Side-chain substitutions in an antibody Fv against flagellar FliJ

The target is FliJ from Betaproteobacteria, a small helical protein of the flagellar export apparatus. The site considered here is a helical surface where leucine, methionine and aromatic side chains lie among glutamines and charged residues.

Target sequence: MSKFDLLIRLAQDKLDEAAKRMKQAQQAQTQAEATLRQVDAFLADYQQRVLHMAQRGLGVGQWRDARLFLLKLEEARQQQQHELDRCVQRFLLEKQAWLGLRKQLKSYQVLQEREAERLSVRQRKAEQKQMDEFAARISSQDKAE

Starting antibody Fv: VH: QVQLQESGPGLVKPSETLSLTCTVSGFSLRFAFWHWVRQAPGKGLEWLGVILYTVLTLYNTPFTSRLTISVDTSKNQFSLKLSSVTAADTAVYYCARDTDDGELHWGQGTLVTVSS VL: EIVLTQSPDFQSVTPKEKVTITCRASQSVGKFLHWYQQKPDQSPKLLIKHASTLASGIPSRFSGSGSGTDFTLTINSLEAEDAATYYCQQESVASATFGQGTKLEIK

Co-folded model of the target and the binder:
């Protein structure tokens, strides 16, 4: 068993784990995008309703309440945008981890291929030497007759 | 040394399913992200989706209900199926490998025409 | 969803002049932006990777700059063979969205 067989298996396992983490990070990003769209839609709808009420007349208290609620909605939107940004950054980090593990796995595979090639060359040389020695022995026997 | 070749019917009738295959040589499907991108005549490049082996698949939002990307590991191929096609789906379709640096390495492209 | 907007859509240019093409992203993509050249009936060809790194075999008259949301492709002394359509592509997420393209013609 090549010393690289275990290393390759362990690297393959780590690579598969990294791929699963990427999938989880992508799913979190998709959810954050959907939530941000919902917040944007609610904010847009509320802004339009406030505009409509203002065209029909708002009291000072109604205007103050609408303004305060809009500020709270914009804060919520801003927090959700930050959450999406964090999800994007996490996916990028997991992708970089996966790429690093793939590079490590490839390096072990290259080393294993080089070792197998060296052993194959050594074996062919040994077999050729045996065949040459056998042929020489047979030739010597024929001449002694 | 990595080569990608798109194949499939060049003509598809409206409402039917467009099916394409990308045959990969010189690189194992397991070790890259694989993309489909299309380009309608005279238009820009449009990303369709990506697959990472059997683990991760992501489709461009307008296509999520119609598009399937899959792999055939025994043939080292990945495939695209786009259902319910219309004339708007007429395009050159490219498969591509996402390289270590994240840029795309493109196939030759194949024209698919959607026509009665 | 990240939208990439290129400017200009089209430009007719005299050989040996400097050409500047911009790409603006709707969200930060960091340095994960690539530039491609596409000639008629050909697959896109990589010019610049990671905003500023010249791809192998690409003439030094091509250069890229930028990070975040604003990126620039520069051709410092345009040659006749540079007539083509140019695209930016982002890689900051699993998707690979493209700009709408910039077509360059030679006068």
């Amino acid at each position: 068993m090549s010393k690289f067989d275990l290393l390759i298996r362990l690297a393959q396992d780590k690579l598969d784990e990294a791929a699963k983490r990427m999938k989880q990070a992508q799913q979190a990003q998709t959810q954050a995008e959907a939530t941000l769209r919902q917040v944007d839609a609610f904010l847009a709808d509320y802004q339009q309703r406030v505009l409509h009420m203002a065209q029909r007349g708002l009291g000072v208290g109604q205007w103050r309440d609408a303004r305060l609620f809009l500020l709270k909605l914009e804060e919520a939107r801003q927090q959700q945008q930050h959450e999406l940004d964090r999800c994007v950054q996490r996916f990028l980090l997991e992708k970089q981890a996966w790429l690093g593990l793939r590079k490590q796995l490839k390096s072990y595979q290259v080393l294993q291929e080089r070792e197998a090639e060296r052993l194959s060359v050594r074996q062919r040389k040994a077999e050729q030497k045996q065949m040459d020695e056998f042929a020489a022995r047979i030739s010597s026997q024929d001449k002694a007759e | 040394q990595v080569q990608l070749q798109e194949s499939g019917p060049g003509l598809v009738k409206p409402s039917e399913t467009l099916s394409l295959t990308c045959t990969v040589s010189g690189f194992s499907l397991r070790f890259a992200f694989w993309h489909w991108v299309r380009q309608a005549p005279g238009k820009g490049l449009e990303w369709l989706g990506v697959i990472l082996y059997t683990v991760l698949t992501l489709y461009n939002t307008p296509f999520t209900s119609r598009l399937t990307i899959s792999v055939d590991t025994s043939k080292n191929q990945f495939s695209l199926k786009l259902s319910s096609v219309t004339a708007a789906d007429t395009a050159v379709y490219y498969c591509a490998r996402d390289t270590d640096d994240g840029e795309l390495h493109w196939g030759q492209g194949t024209l698919v025409t959607v026509s009665s | 969803e990240i939208v990439l907007t290129q400017s200009p859509d089209f430009q007719s240019v005299t050989p040996k002049e400097k050409v500047t093409i911009t790409c603006r992203a709707s969200q930060s993509v960091g340095k994960f932006l690539h530039w491609y050249q596409q000639k008629p009936d050909q697959s896109p060809k990589l010019l610049i990777k990671h905003a500023s790194t010249l791809a192998s075999g690409i003439p030094s008259r091509f250069s890229g700059s930028g990070s975040g949301t604003d990126f620039t492709l520069t051709i410092n002394s345009l040659e006749a063979e540079d007539a083509a359509t140019y695209y930016c592509q982002q890689e900051s997420v699993a998707s690979a969205t493209f700009g709408q393209g910039t077509k360059l013609e030679i006068k």

Residues are numbered sequentially along each chain, not by an antibody numbering scheme. All structures and binding effects here are model predictions, and experiments could show something different. Each round makes one or more substitutions in the template, meaning the best design so far, and is judged against it. The first template is the starting Fv, which cannot be placed on FliJ with confidence.

Round 1. Heavy-chain L56V/light-chain A94W on the binder: predicted binding is down against the template. The pair shortens an aliphatic side chain in CDR-H2 and replaces a methyl group in CDR-L3 with a bulky indole. Neither design has a reliable binding position, so contacts cannot explain the decline, and neither substitution can be blamed individually.

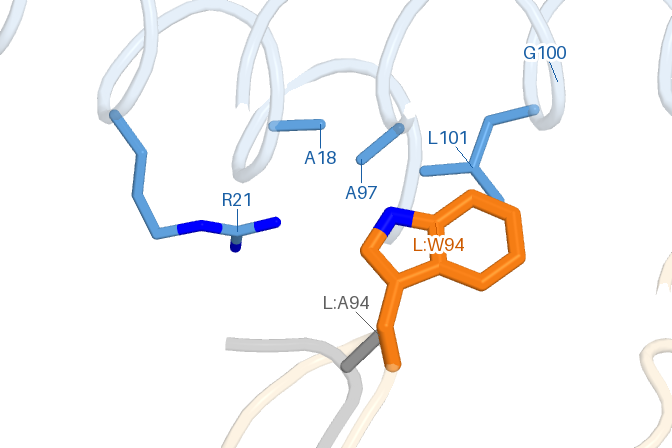
Light-chain A94W with the old binder laid onto the new pose, showing the old side chain in gray, the new one in orange, and target Ala18, Arg21, Ala97, Gly100 and Leu101 in blue. The close-ups each come from a single predicted structure, whose polar contacts are dashed; only those that persist from model to model count as bonds in the text.

Round 2. In the light-chain V93I variant, predicted recognition of the target is poorer. Isoleucine keeps the branched, hydrophobic character of this CDR-L3 residue and adds one carbon. The placement of the Fv remains uncertain, leaving no structural explanation.

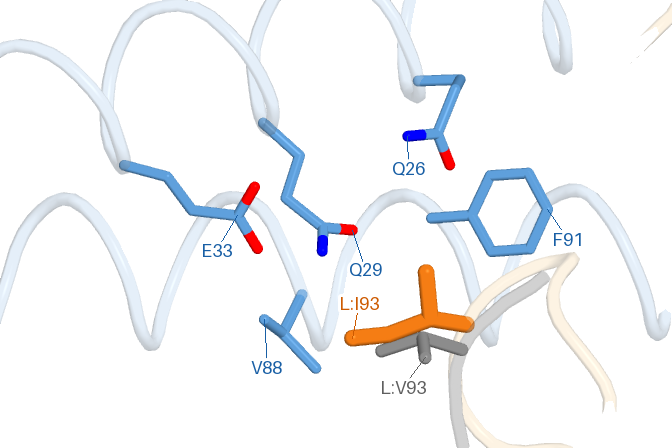
Light-chain V93I with target Gln26, Gln29, Glu33, Val88 and Phe91.

Round 3. One would expect the heavy-chain V55W variant to bind the target more weakly than the template does. Tryptophan gives CDR-H2 much more surface to bury, but such surface generally helps only when it has a matching place to rest. No dependable pose emerges to show whether it does, and the starting Fv remains the template.

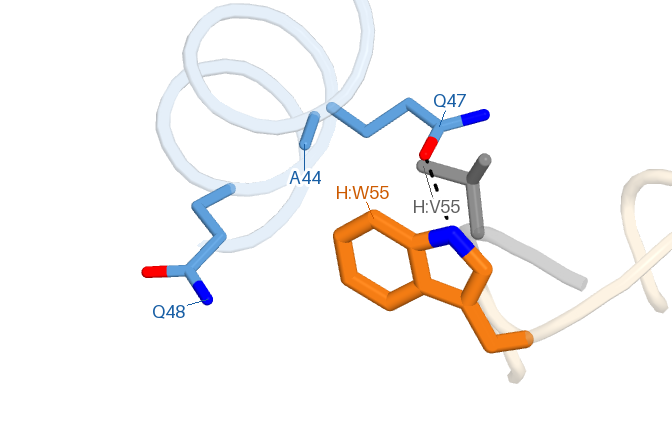
Heavy-chain V55W with target Ala44, Gln47 and Gln48, the old binder laid onto the new pose.

Round 4. Checked in silico, heavy-chain F31Y/D98E looks like a large upgrade. The Fv now takes up a defined position. In CDR-H1, Tyr31 hydrogen-bonds to target Gln12, rests against Leu15, Arg102 and Leu105, and makes a backbone hydrogen bond with Arg102. In CDR-H3, Glu98 forms a salt bridge with target Lys95. Both changes make chemical sense: tyrosine adds a hydrogen-bonding hydroxyl to the ring, and glutamate carries its charge one methylene farther than aspartate. Because they arrive together, this round cannot divide the credit. Both are carried into the new template.

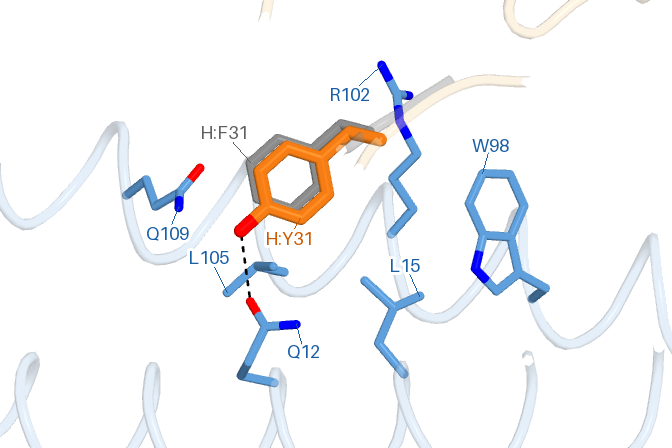
Heavy-chain F31Y with target Gln12, Leu15, Trp98, Arg102, Leu105 and Gln109.

Round 5. In the presence of heavy-chain Y31W, modelled binding appears diminished. Tryptophan still meets target Leu15 and Leu105 and keeps the backbone hydrogen bond with Arg102, but it loses the bond to Gln12 and the packing against Arg102. A new backbone hydrogen bond between light-chain Glu91 and target Lys95 does not make up the difference. The position seems to reward tyrosine's particular shape and hydroxyl more than aromatic area alone, and Tyr31 stays.

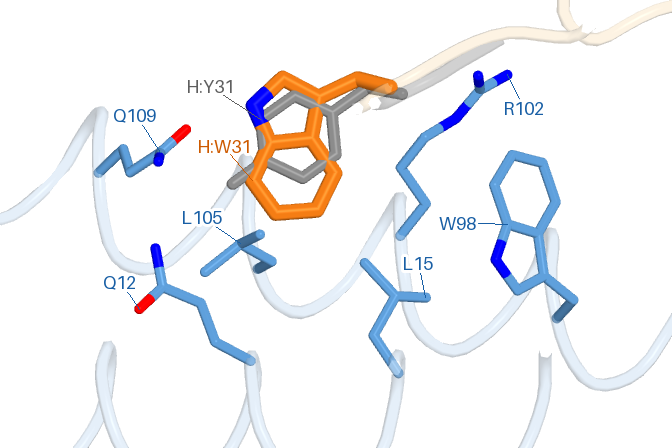
Heavy-chain Y31W with target Gln12, Leu15, Trp98, Arg102, Leu105 and Gln109.

Round 6. Light-chain S92F on the binder: computed binding is up against the template. Serine at this CDR-L3 position only grazes target Leu92, whereas phenylalanine lies against both Val88 and Leu92 of the target. The likely gain comes from covering a hydrophobic patch that a small polar residue leaves mostly unused. Light-chain Phe92 joins the template.

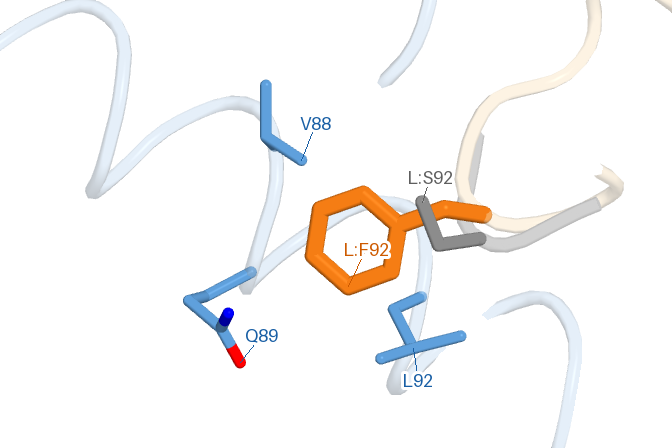
Light-chain S92F with target Val88, Gln89 and Leu92.

Round 7. In the heavy-chain L52V variant, predicted recognition of FliJ is far poorer. In the template, Leu52 of CDR-H2 sits against target Ala19 and Trp98; with valine, the Fv can no longer be placed reliably. Valine is shorter and branches closer to the backbone, so it may fail to reach that surface. Even a conservative substitution can be costly, and Leu52 is retained.

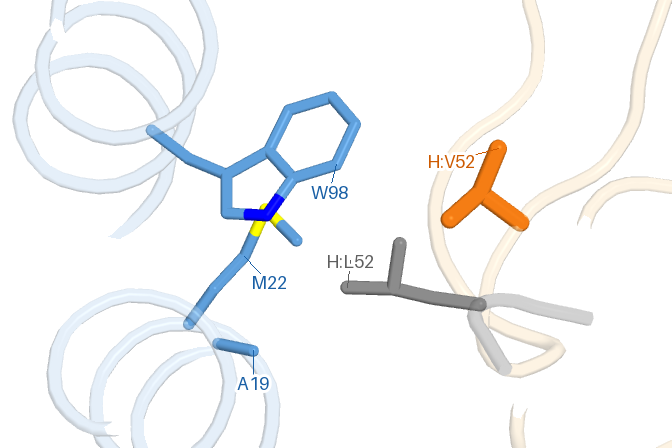
Heavy-chain L52V with target Ala19, Met22 and Trp98.

Round 8. Compared with the template, the light-chain A94S variant would be expected to bind more weakly. Alanine and serine at this CDR-L3 position both touch target Phe91, so the contacts alone do not explain the loss. One possibility is that the hydroxyl gives up water beside the aromatic ring without gaining a hydrogen bond in return. The template is unchanged.

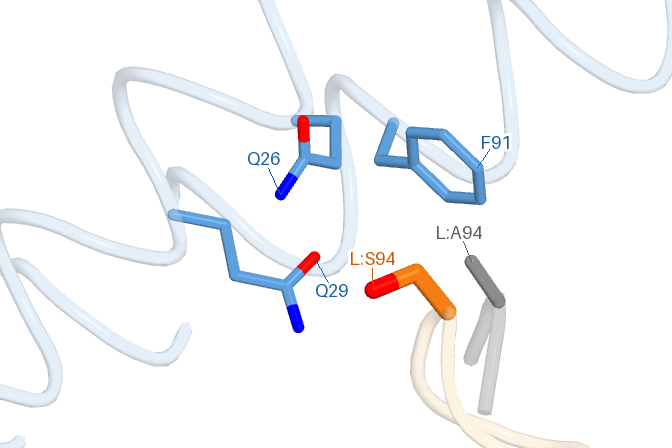
Light-chain A94S with target Gln26, Gln29 and Phe91.

Round 9. Checked in silico, heavy-chain L56I looks like a wash. Leucine and isoleucine at this CDR-H2 position both lie against target Met22 and Lys23. They share the same size and hydrophobic character, and this spot apparently tolerates the difference in branching. With no clear gain, the template keeps Leu56.

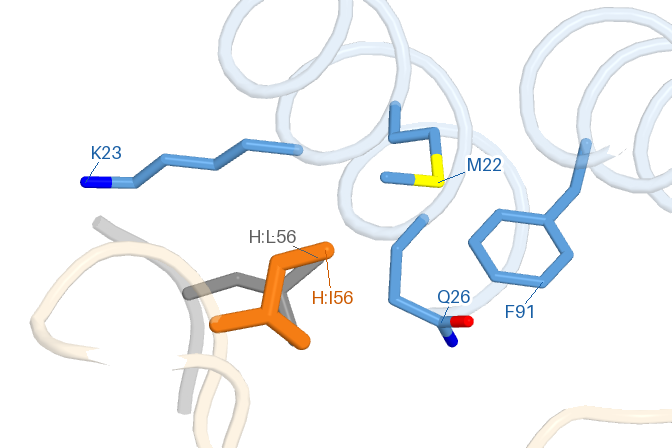
Heavy-chain L56I with target Met22, Lys23, Gln26 and Phe91.

Round 10. With heavy-chain L56Y present, predicted binding appears reduced. Tyrosine keeps the contact with target Lys23 and reaches Gln26 and Phe91, but it leaves Met22. Touching new residues does not necessarily improve the fit. Read alongside the isoleucine result, this suggests that a medium-sized aliphatic side chain suits the position better than a long aromatic one. Leu56 stays again.

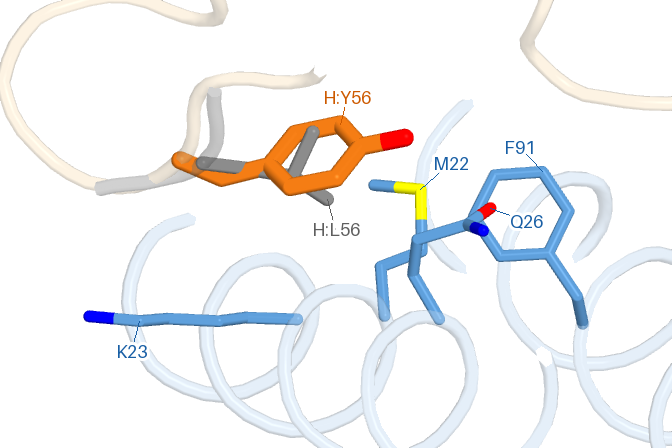
Heavy-chain L56Y with target Met22, Lys23, Gln26 and Phe91.

Round 11. Heavy-chain R30I on the binder: predicted binding is sharply down against the template. Arg30 of CDR-H1 forms a salt bridge with target Asp16, while the uncharged isoleucine merely brushes target Trp98. The effect also spreads: heavy-chain Tyr31 gains a hydrogen bond to target Gln109, and heavy-chain Leu56 comes away from target Met22 and Lys23. The charge pair may therefore help set the seating of the heavy chain as well as supplying attraction. Arg30 is kept.

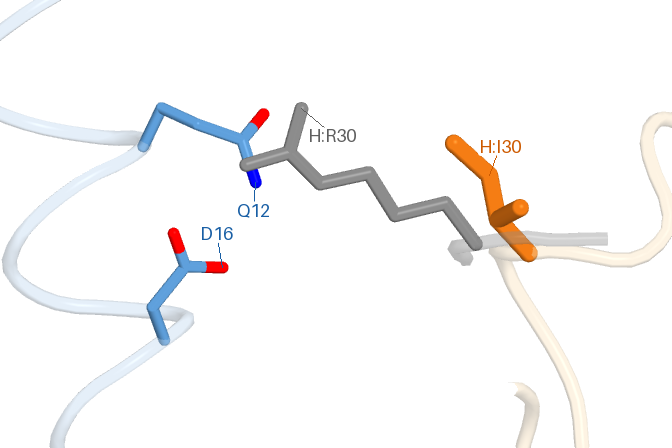
Heavy-chain R30I with target Gln12 and Asp16.

Round 12. In the heavy-chain F33N variant, modelled recognition of the target is much poorer. Phe33 of CDR-H1 nestles against target Met22, Lys95 and Trp98, spanning residues far apart in the FliJ sequence. With asparagine, no trustworthy pose remains. A small polar amide probably cannot replace the broad nonpolar face of the ring in this part of the site, and the template retains Phe33.

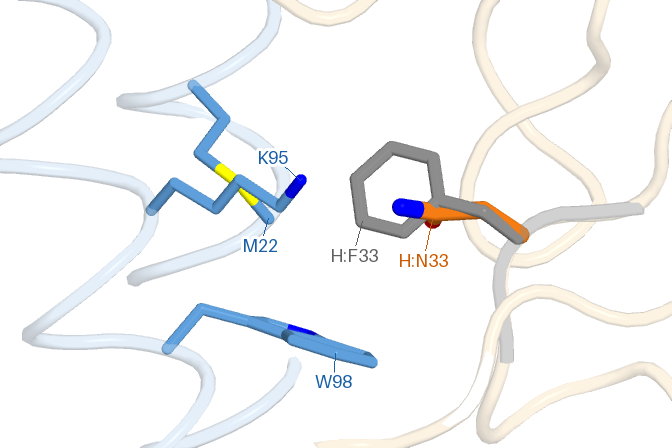
Heavy-chain F33N with target Met22, Lys95 and Trp98, the variant laid onto the earlier design's pose.

Round 13. One would expect the heavy-chain V55Q/E98Q variant to bind far more weakly than the template. In the template, Val55 contacts target Ala19 and Lys23, and Glu98 pairs with target Lys95. The variant adopts a different pose, in which Gln55 has no consistent partner and Gln98 only skims target Trp63, outside the earlier site. One substitution makes a hydrophobic contact residue polar and the other removes a charge, so either or both could be responsible. Neither is carried forward.

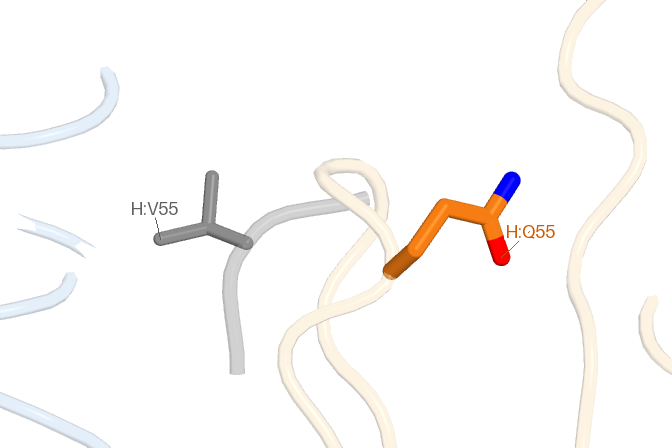
Heavy-chain V55Q with the old binder laid onto the new pose and no target residue near enough to draw.

Round 14. Checked in silico, light-chain A94L looks like an upgrade. Alanine reaches only target Phe91, while leucine keeps that contact and extends to Gln26. Together with the serine result, this suggests that the position benefits from added nonpolar surface. The tryptophan of round 1 sets no firm size limit, since it comes with another substitution and without a reliable pose. Light-chain Leu94 enters the template.

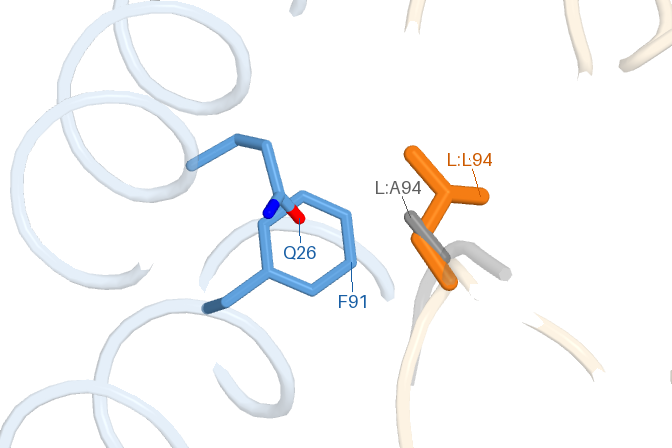
Light-chain A94L with target Gln26 and Phe91.

Round 15. In the presence of heavy-chain R30K/E98D, computed binding appears diminished. Lys30 preserves the salt bridge with target Asp16 but loses arginine's packing against Gln12. The shorter Asp98 makes only glancing contact with target Lys95 and Arg102, with no salt bridge. Elsewhere, heavy-chain Leu52 gains contact with target Ala19, and heavy-chain Phe33 loses contact with target Lys95. Both charges are conserved, so reach and shape probably matter too, although the cost cannot be assigned to either substitution alone. The template stands.

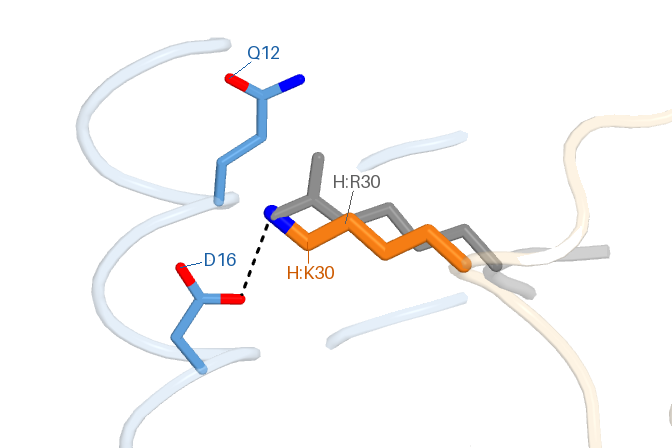
Heavy-chain R30K with target Gln12 and Asp16.

The best design overall is the round 14 variant, which carries heavy-chain F31Y/D98E and light-chain S92F/A94L. It is predicted to bind far better than the starting Fv, and its interface is modelled with moderate confidence.

Final antibody Fv: VH: QVQLQESGPGLVKPSETLSLTCTVSGFSLRYAFWHWVRQAPGKGLEWLGVILYTVLTLYNTPFTSRLTISVDTSKNQFSLKLSSVTAADTAVYYCARETDDGELHWGQGTLVTVSS VL: EIVLTQSPDFQSVTPKEKVTITCRASQSVGKFLHWYQQKPDQSPKLLIKHASTLASGIPSRFSGSGSGTDFTLTINSLEAEDAATYYCQQEFVLSATFGQGTKLEIK

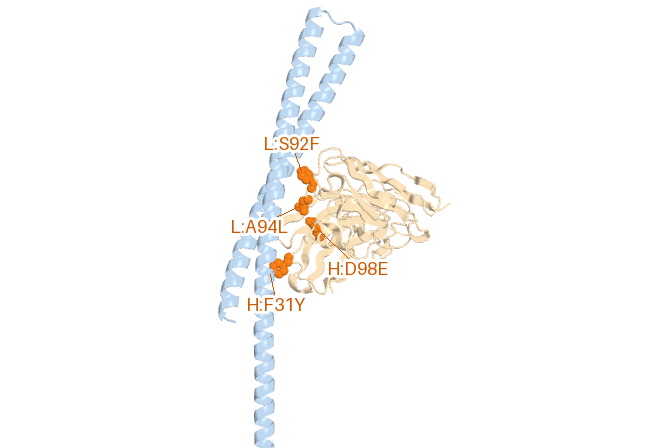
The whole final complex, with the target in pale blue, the binder in pale orange, and the side chains that differ from the start as orange spheres.

Against this face of FliJ, the predictions favor a closely fitted hydrophobic center. On the heavy chain, that means an aromatic Phe33 over target Met22, Lys95 and Trp98, and the full length of Leu52 against Trp98. Aliphatic heavy-chain residues at 55 and 56 lie along the target stretch from Ala19 to Lys23, with leucine or isoleucine serving about equally at 56. On the light chain, substantial nonpolar side chains are preferred in CDR-L3: Phe92 against target Val88, and Leu94 against target Gln26 and Phe91.

Around that center, the predictions favor polar side chains long enough to meet their partners. Heavy-chain Arg30 pairs with target Asp16, heavy-chain Tyr31 with target Gln12, and heavy-chain Glu98 with target Lys95, although Glu98 is never varied alone. Heavy-chain Asp100 adds a salt bridge to target Arg102 whose importance is untested. The predictions argue against neutralizing the tested charge pairs, shortening heavy-chain Leu52, putting small polar residues at heavy-chain 33 or light-chain 94, and introducing bulkier rings at heavy-chain 31 or 56.